# A helical minibinder against 5'-methylthioadenosine phosphorylase

A histidine projects from a helix of the target, 5'-methylthioadenosine phosphorylase from Bacillota, offering a 69-residue minibinder both a flat ring to lie against and a hydrogen-bonding partner. All structures and binding effects described here are predicted by a model, not measured in the laboratory.

Target sequence: MLELVERFESFLSFLPRLHKKVFAGCQALEQLNMTPSQFNTLQVVAHRPEWRMTDLSTRLHVSAGSLTTMMNRLIELELIERTRSTTDRRVVTVKLTDKGTTILQSGRDHMRSTLAAILATLPPADREELRVSLETMNGIMNKIV

Starting binder: SERERAQQIVDLLGVLLFYRPIVYESQLERTPPGDEARRAEITAEHDRLVDALGRAQAQLRERYGLPED

Predicted starting complex, target first:
């Protein structure tokens, strides 16, 4: 049992490293100096037509100051639009711009292509073994969750 | 060390938070638009999971003085 737990922990430890490699390979996001956190913020903003800044701060578990700094950067990149509410001027809202939507979608597509390119560097036998192993792992994990 | 272990967990939580919205969108895509009960369940589960993961990551960063990315 301890060995199985250690094997599982070792596998999980690769995931952040692989993700970092995939994200760094996305040239469009790199040219914008976009961090994974900023990209994730775009993904969260995309789930509603509009977000109140206070609701977004709560959702992202960040302080109002940290969120303001993040939003200023994303607005500078023209990916997010900030607006003061016309019905309650104390309310500030944010939403994705058309450019923000485009960057989000192209970034996701490019990350999939980058992962495919990384996997393609493996010998065919290793890729097949990985495919079978992932299918087996998914089947087993479905019994647990 | 505890700090090193906390950093590893923070990094893993970051990966989960990054991909969770993509999984959520896929779940909704595979669910009929008219099945509002099922779509509401998917959304509620997504919201609970993102909140829990985000809270855990923020708490670990604060407790161990770990940097944001």
């Amino acid at each position: 049992m301890l060995e199985l737990v250690e094997r599982f922990e070792s596998f999980l430890s690769f995931l952040p490293r692989l993700h970092k490699k995939v994200f760094a390979g996305c040239q469009a996001l790199e040219q914008l100096n976009m961090t994974p956190s900023q990209f994730n913020t775009l993904q969260v903003v995309a789930h509603r037509p509009e977000w109140r800044m206070t609701d977004l701060s709560t959702r992202l578990h960040v302080s109002a100051g940290s969120l303001t700094t993040m939003m200023n950067r994303l607005i500078e990149l023209e990916l997010i639009e900030r607006t003061r509410s016309t019905t309650d001027r104390r309310v500030v809202t944010v939403k994705l711009t058309d450019k923000g939507t485009t960057i989000l979608q192209s970034g996701r597509d490019h990350m999939r292509s980058t992962l495919a390119a990384i996997l393609a560097t493996l010998p065919p036998a290793d890729r097949e073994e990985l495919r079978v192993s992932l299918e087996t792992m998914n089947g087993i994990m479905n019994k647990i969750v | 060390s505890e700090r090193e272990r906390a950093q590893q967990i923070v990094d893993l939580l970051g990966v989960l938070l990054f991909y969770r919205p993509i999984v959520y969108e896929s779940q909704l895509e595979r669910t009929p638009p008219g099945d509002e009960a099922r779509r509401a369940e998917i959304t509620a589960e997504h919201d609970r999971l993102v909140d829990a993961l985000g809270r855990a990551q923020a708490q670990l960063r604060e407790r161990y003085g770990l940097p944001e990315d």

The binder's first helix crosses this histidine, His19, and continues toward target His47 and Arg108. Its second helix meets target Arg59 and His61, and its tail reaches target Ser37. Each trial mutates the template, the best design so far, and mutations carry forward only when predicted binding improves.

## The first helix and its neighbours

Trial 1 combines F18M and D47L. Binder Phe18 lies against target His19, Phe23, Phe39 and Met111, while binder Asp47 forms a salt bridge with target Arg59. The variant is predicted to bind worse. Methionine keeps the ring's partners and adds target Pro36, but leucine trades the salt bridge for contact with target His47. Either the lost charge pair or the more flexible side chain at position 18 could be responsible.

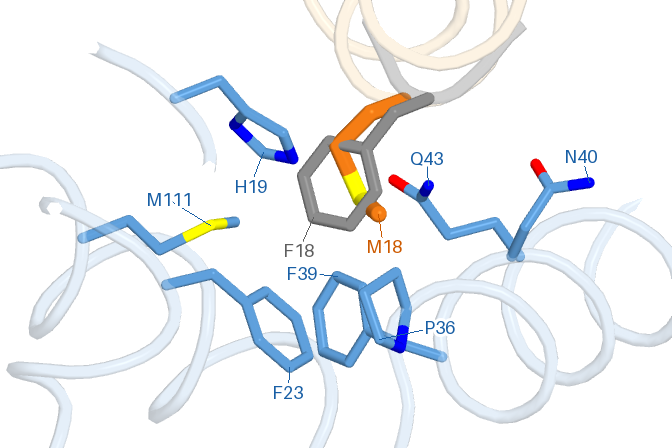
F18M, with the old side chain in gray, the new one in orange and target residues, including His19, Phe23, Phe39 and Met111, in blue. Here and below, any dashes link polar atoms that lie close in one sampled model; the discussion ignores those that don't recur across predictions.

Trial 2 replaces the same ring through F18Q and adds V50Y, at a valine that touches target Arg59. Computed binding goes down. Glutamine meets target His19 and Asn40 but loses Phe23, Phe39 and Met111. Tyrosine hydrogen-bonds to target Asn40 and rests against Val44 and Arg59. The lost hydrophobic contacts at position 18 plausibly outweigh anything the tyrosine adds.

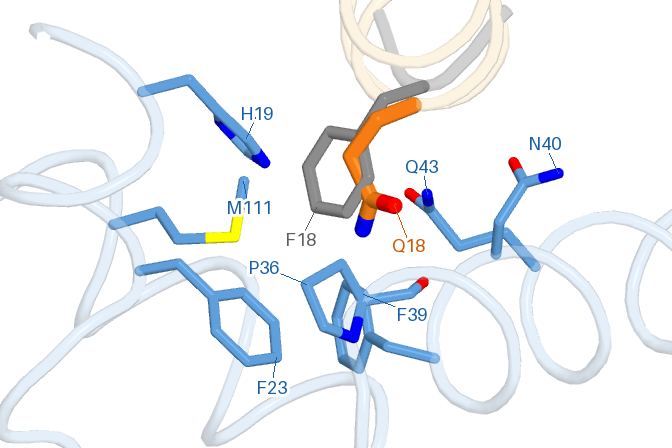
F18Q among target His19, Phe23, Phe39, Asn40 and Met111.

In trial 3, L12M alters a leucine lying against target Leu12, Leu15 and Pro16, and I22L alters an isoleucine beside target Arg108. By the model, this design is less likely to bind. The new leucine preserves the arginine contact, whereas methionine only grazes target Pro16, which suggests that looser packing at position 12 is the cost.

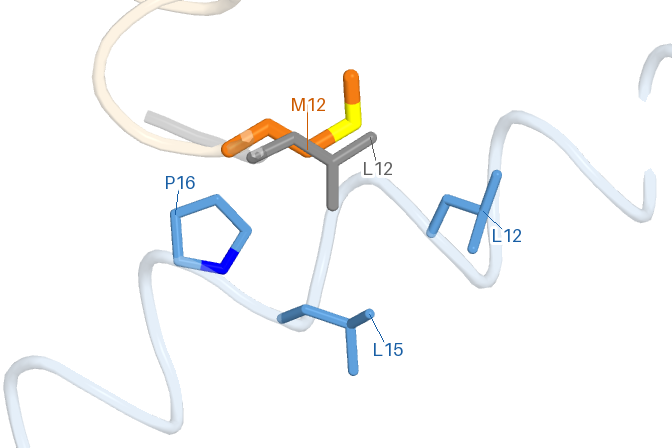
L12M beside target Leu12, Leu15 and Pro16.

Trial 4 changes the lengths of two acids with E25D and D51E. Binder Glu25 hydrogen-bonds to target His47 and pairs with Arg108, and binder Asp51 hydrogen-bonds to target His61. Computed binding is about the same, so the template stays. Both new acids keep these partners, although a backbone hydrogen bond to target His61 disappears. Retaining the charges may be enough to accommodate the changes in reach.

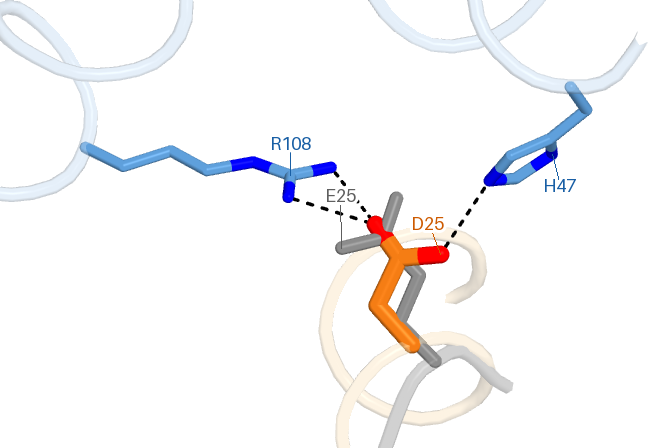
E25D with target His47 and Arg108.

Trial 5 introduces F18S at the ring in the target's hydrophobic patch and E25R at the acid paired with target Arg108. The design is predicted to bind worse. Serine hydrogen-bonds to target His19 but leaves the patch uncovered, and arginine puts a positive charge near target Arg108. Lost packing and charge repulsion may both contribute.

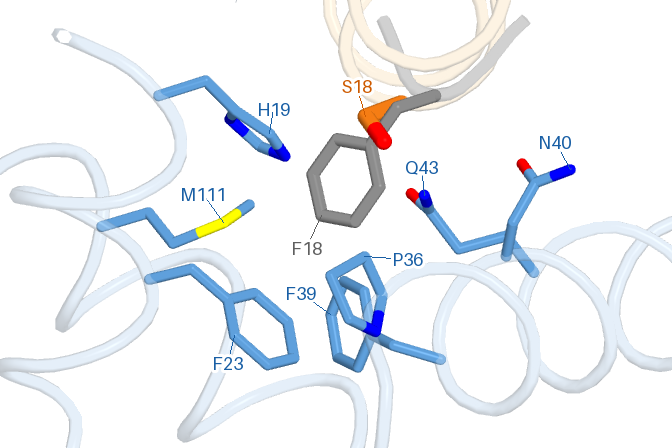
F18S among target His19, Phe23, Phe39, Gln43 and Met111.

## The surface around target Gln43 and His47

Trial 6 pairs P21E with E29R. Binder Pro21 touches target Gln43 and His47, while binder Glu29 has no consistent partner. Computed binding goes up, and both mutations enter the template. The new glutamate lies along target Gln43 and Val44 and hydrogen-bonds to His47, and binder Glu68 gains contacts with target Val62 and Ser63. The added hydrogen bonds and the removal of a proline from a helix may help, though neither mutation is tested alone. The gain comes even as the new arginine approaches the like-charged target Arg112 and binder Glu25 loses its salt bridge.

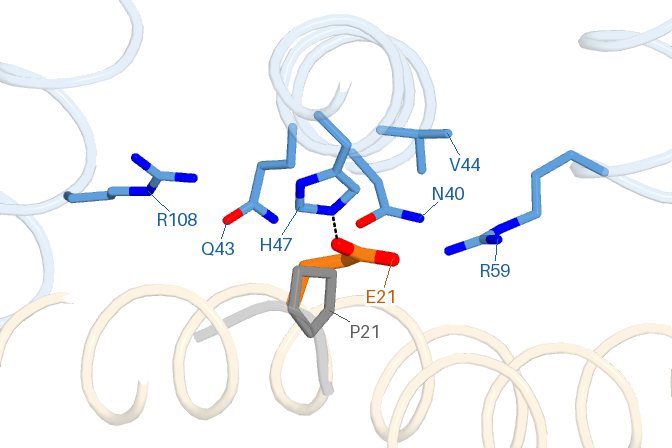
P21E near target Gln43, Val44 and His47.

Y24W and D69Q, in trial 7, change a tyrosine against target His47 and the terminal aspartate against target Ser37. The model makes this variant less likely to bind. Tryptophan keeps the histidine contact and glutamine hydrogen-bonds to the serine, but binder Glu21 loses its hydrogen bond to target His47. The bulkier ring may disturb that neighbouring interaction.

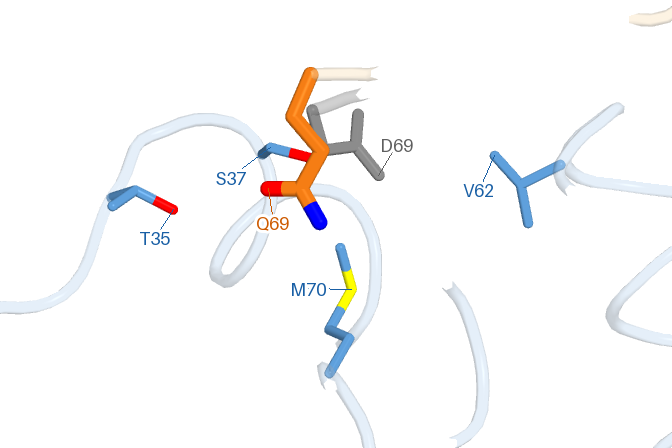
D69Q with target Thr35, Ser37, Val62 and Met70.

Trial 8 makes F18N and E25Y. In this template, binder Phe18 also touches target Pro36, and binder Glu25 leans on target Arg108. Computed binding drops. Asparagine hydrogen-bonds to target Gln43 and the Pro36 backbone but gives up Phe23, Phe39 and Met111, while tyrosine maintains the arginine contact. Polar bonds appear to be a poor substitute for covering the hydrophobic patch.

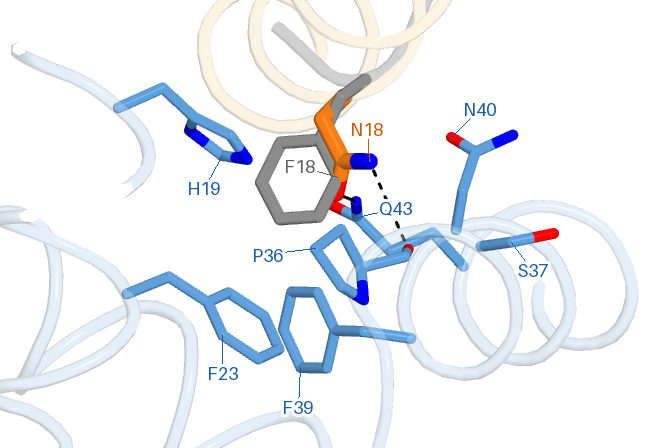
F18N among target His19, Phe23, Pro36, Phe39, Asn40 and Gln43.

Trial 9 applies L12I to a leucine now touching target Leu15 and Y24L to the tyrosine beside target His47. Predicted binding is essentially unchanged, and neither mutation is kept. Isoleucine shifts to target Leu12 and Pro16, and the new leucine still meets the histidine. Both positions seem to allow some change of shape.

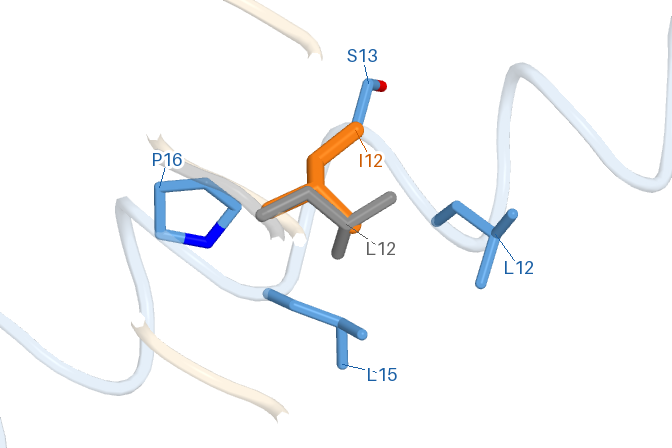
L12I beside target Leu12, Ser13, Leu15 and Pro16.

Trial 10 installs two aromatic rings with E21F and H46F. Binder Glu21 contacts target Gln43, Val44 and His47, whereas binder His46 only brushes target His47 and Arg59. The variant is predicted to bind far worse. Binder Phe21 retains just target Gln43, and binder Phe46 settles against target His47. Binder Phe18 also loses target Phe23, Pro36 and its backbone hydrogen bond to Gln43. Despite new polar contacts elsewhere, the added bulk may unseat the first helix.

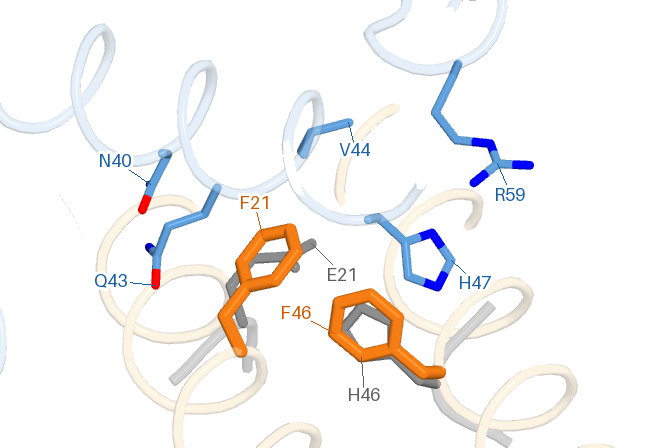
E21F and H46F near target Gln43, Val44, His47 and Arg59.

## The tail and the second helix

In trial 11, E25Q and D69T neutralize the acids resting on target Arg108 and Ser37, respectively. Computed binding falls sharply. Glutamine makes only faint contact with target His47 and Arg108, threonine scarcely reaches target Met70, and binder Glu68 loses its bond to the target Ser63 backbone. Loosening two separate parts of the interface at once could account for the large effect.

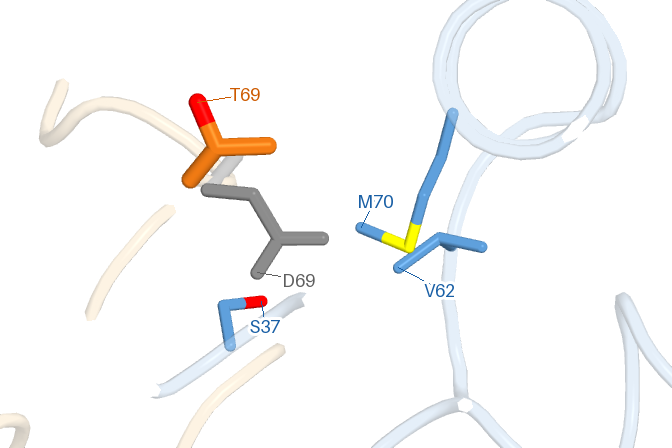
D69T with target Ser37, Val62 and Met70.

Trial 12 combines V50Y, at the valine against target Arg59, with D69F, at the aspartate against target Ser37. This design is predicted to bind better and becomes the template. Tyrosine again hydrogen-bonds to target Asn40 and lies against Val44 and Arg59, while phenylalanine reaches target Val62, Ser66 and Met70. Both rings probably bury additional nonpolar surface, though their contributions cannot be separated. The result also points to F18Q as the likelier liability in trial 2.

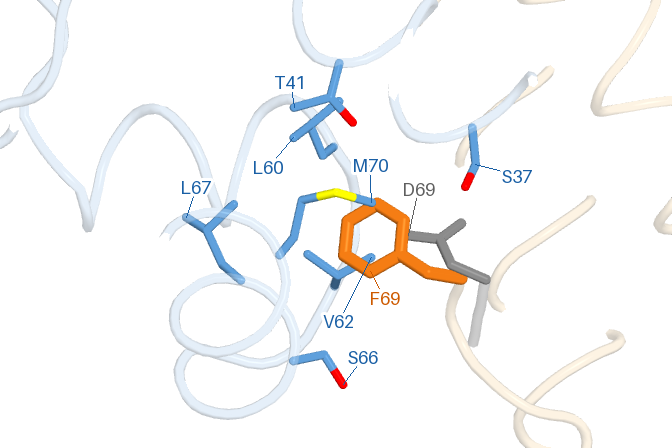
D69F among target Ser37, Leu60, Val62, Ser66, Leu67 and Met70.

Trial 13 makes E21P and Y50M, replacing the side chains that hydrogen-bond to target His47 and Asn40, respectively. Binding becomes less likely, by the model. Proline touches target Gln43 and His47, and methionine touches target Arg59, but both hydrogen bonds vanish and neither residue reaches target Val44. This surface seems to suit side chains that combine packing with a polar tip.

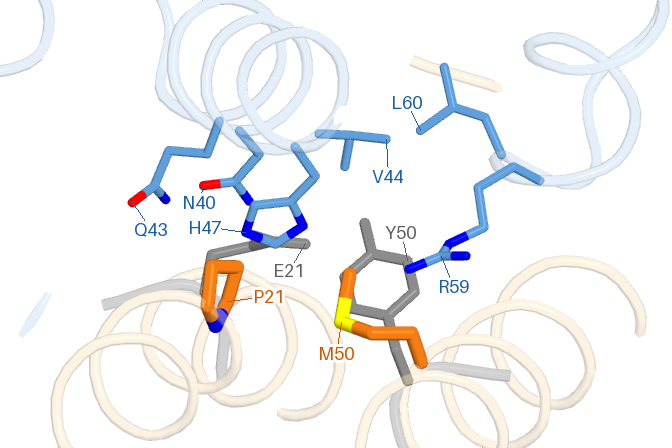
E21P and Y50M near target Asn40, Gln43, Val44, His47 and Arg59.

The mutations in trial 14 are R55G and E68L. Binder Arg55 rests on target His61, and binder Glu68 lies against target Val62 while hydrogen-bonding to Ser63 and Ser66. Computed binding goes down steeply. Leucine keeps only the valine contact, glycine hardly meets the histidine, and binder Asp51 loses its hydrogen bond to target His61. The tail probably loses a polar anchor, and glycine may also destabilize the second helix.

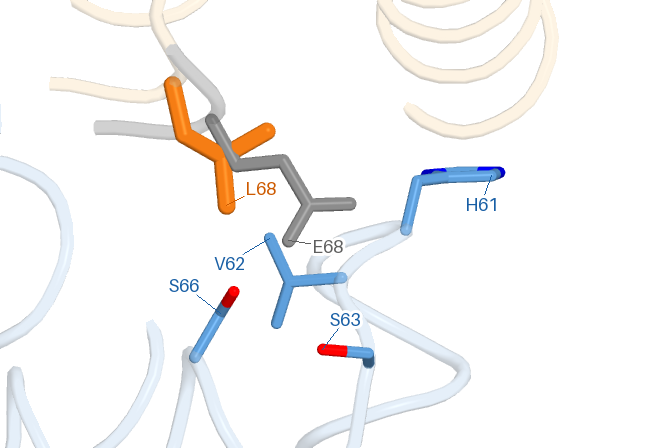
E68L with target His61, Val62, Ser63 and Ser66.

## The face from target Pro16 to Arg112

Trial 15 joins F18M, at the ring in the hydrophobic patch, with Y24L, at the tyrosine beside target His47. The result is predicted to bind worse. Leucine keeps the histidine contact, while methionine gains target Asn40 but loses Met111, and binder Ile22 parts from target Arg108. Because Y24L belonged to a neutral pair in trial 9, F18M is the likelier cause. A flexible chain may fit this patch less well than a rigid ring, even when it keeps the ring's partners, as in trial 1.

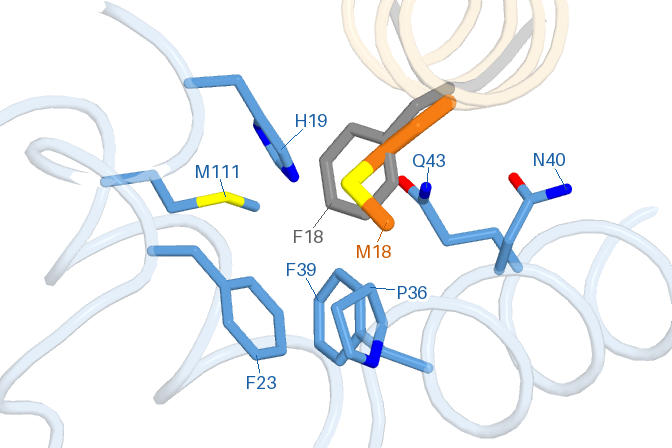
F18M among target His19, Phe23, Pro36, Phe39, Asn40 and Met111.

Trial 16 introduces D11M, at an aspartate with no stable partner in this template, and Y24Q, again beside target His47. Computed binding holds about level, and the template is retained. Methionine reaches target Pro16, and glutamine stays against the histidine. Position 24 apparently needs no aromatic ring, and the added proline contact brings no evident benefit.

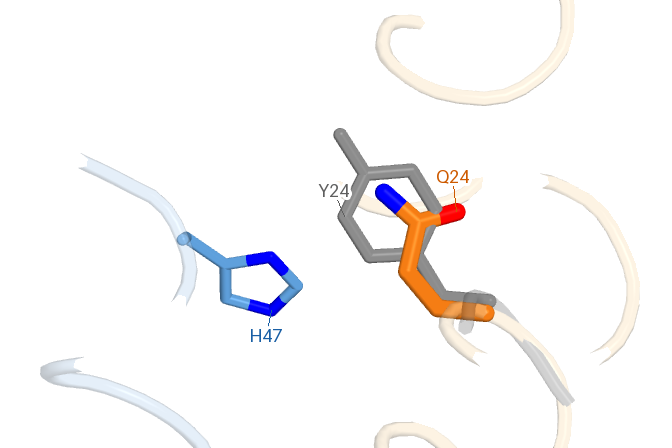
Y24Q beside target His47.

Trial 17 pairs I22M with D51E. Binder Ile22 touches target Gln43 and Arg108, and binder Asp51 hydrogen-bonds to target His61. The variant is more likely to bind, by the model, and both mutations are kept. Methionine lies along target Arg108 and Arg112, with a backbone hydrogen bond to the latter, and binder Glu25 gains a salt bridge to target Arg112. D51E preserves the histidine bond and was part of a neutral pair in trial 4, so methionine's longer reach is the more plausible source of the gain.

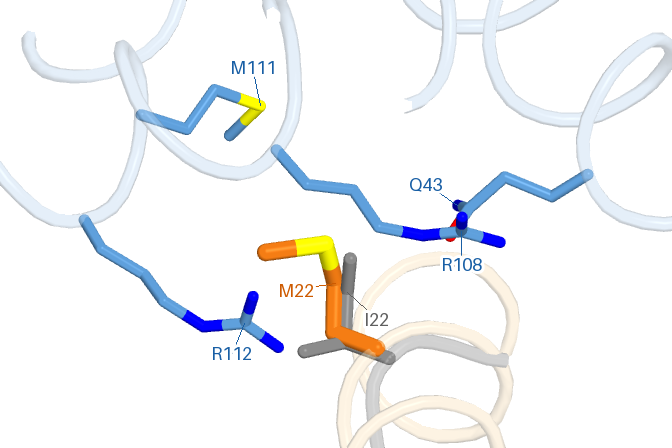
I22M with target Gln43, Arg108, Met111 and Arg112.

## The whole interface

The best design is that of trial 17. It carries P21E, I22M, E29R, V50Y, D51E and D69F, has a confidently modelled interface, and is predicted to bind far better than the starting binder.

Final binder: SERERAQQIVDLLGVLLFYREMVYESQLRRTPPGDEARRAEITAEHDRLYEALGRAQAQLRERYGLPEF

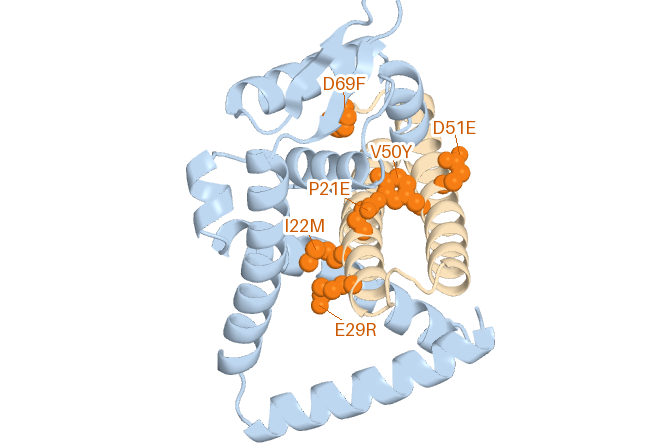
The final complex, with the target in pale blue, the binder in pale orange and the side chains that differ from the start as orange spheres.

Since the mutations come in pairs, preferences at single positions remain inferences. On the binder's first helix, the predictions favor phenylalanine at 18 against target His19, Phe23, Phe39 and Met111, and glutamate at 21 for target His47. They also favor methionine at 22 and an acid at 25, both facing target Arg108 and Arg112. Positions 11 and 24 appear more permissive, and position 12 accepts leucine or isoleucine.

On the second helix, the favored residues are tyrosine at 50, spanning target Asn40, Val44 and Arg59, and acids at 47 and 51 for target Arg59 and His61. In the tail, they are glutamate at 68 for target Ser63 and Ser66, and phenylalanine at 69 for the nonpolar surface of target Leu60, Val62, Leu67 and Met70.

The predictions disfavor polar or flexible replacements at binder position 18, aromatic rings at 21 and 46 together, removal of the negative charge at 25, and glycine at 55 combined with a nonpolar residue at 68.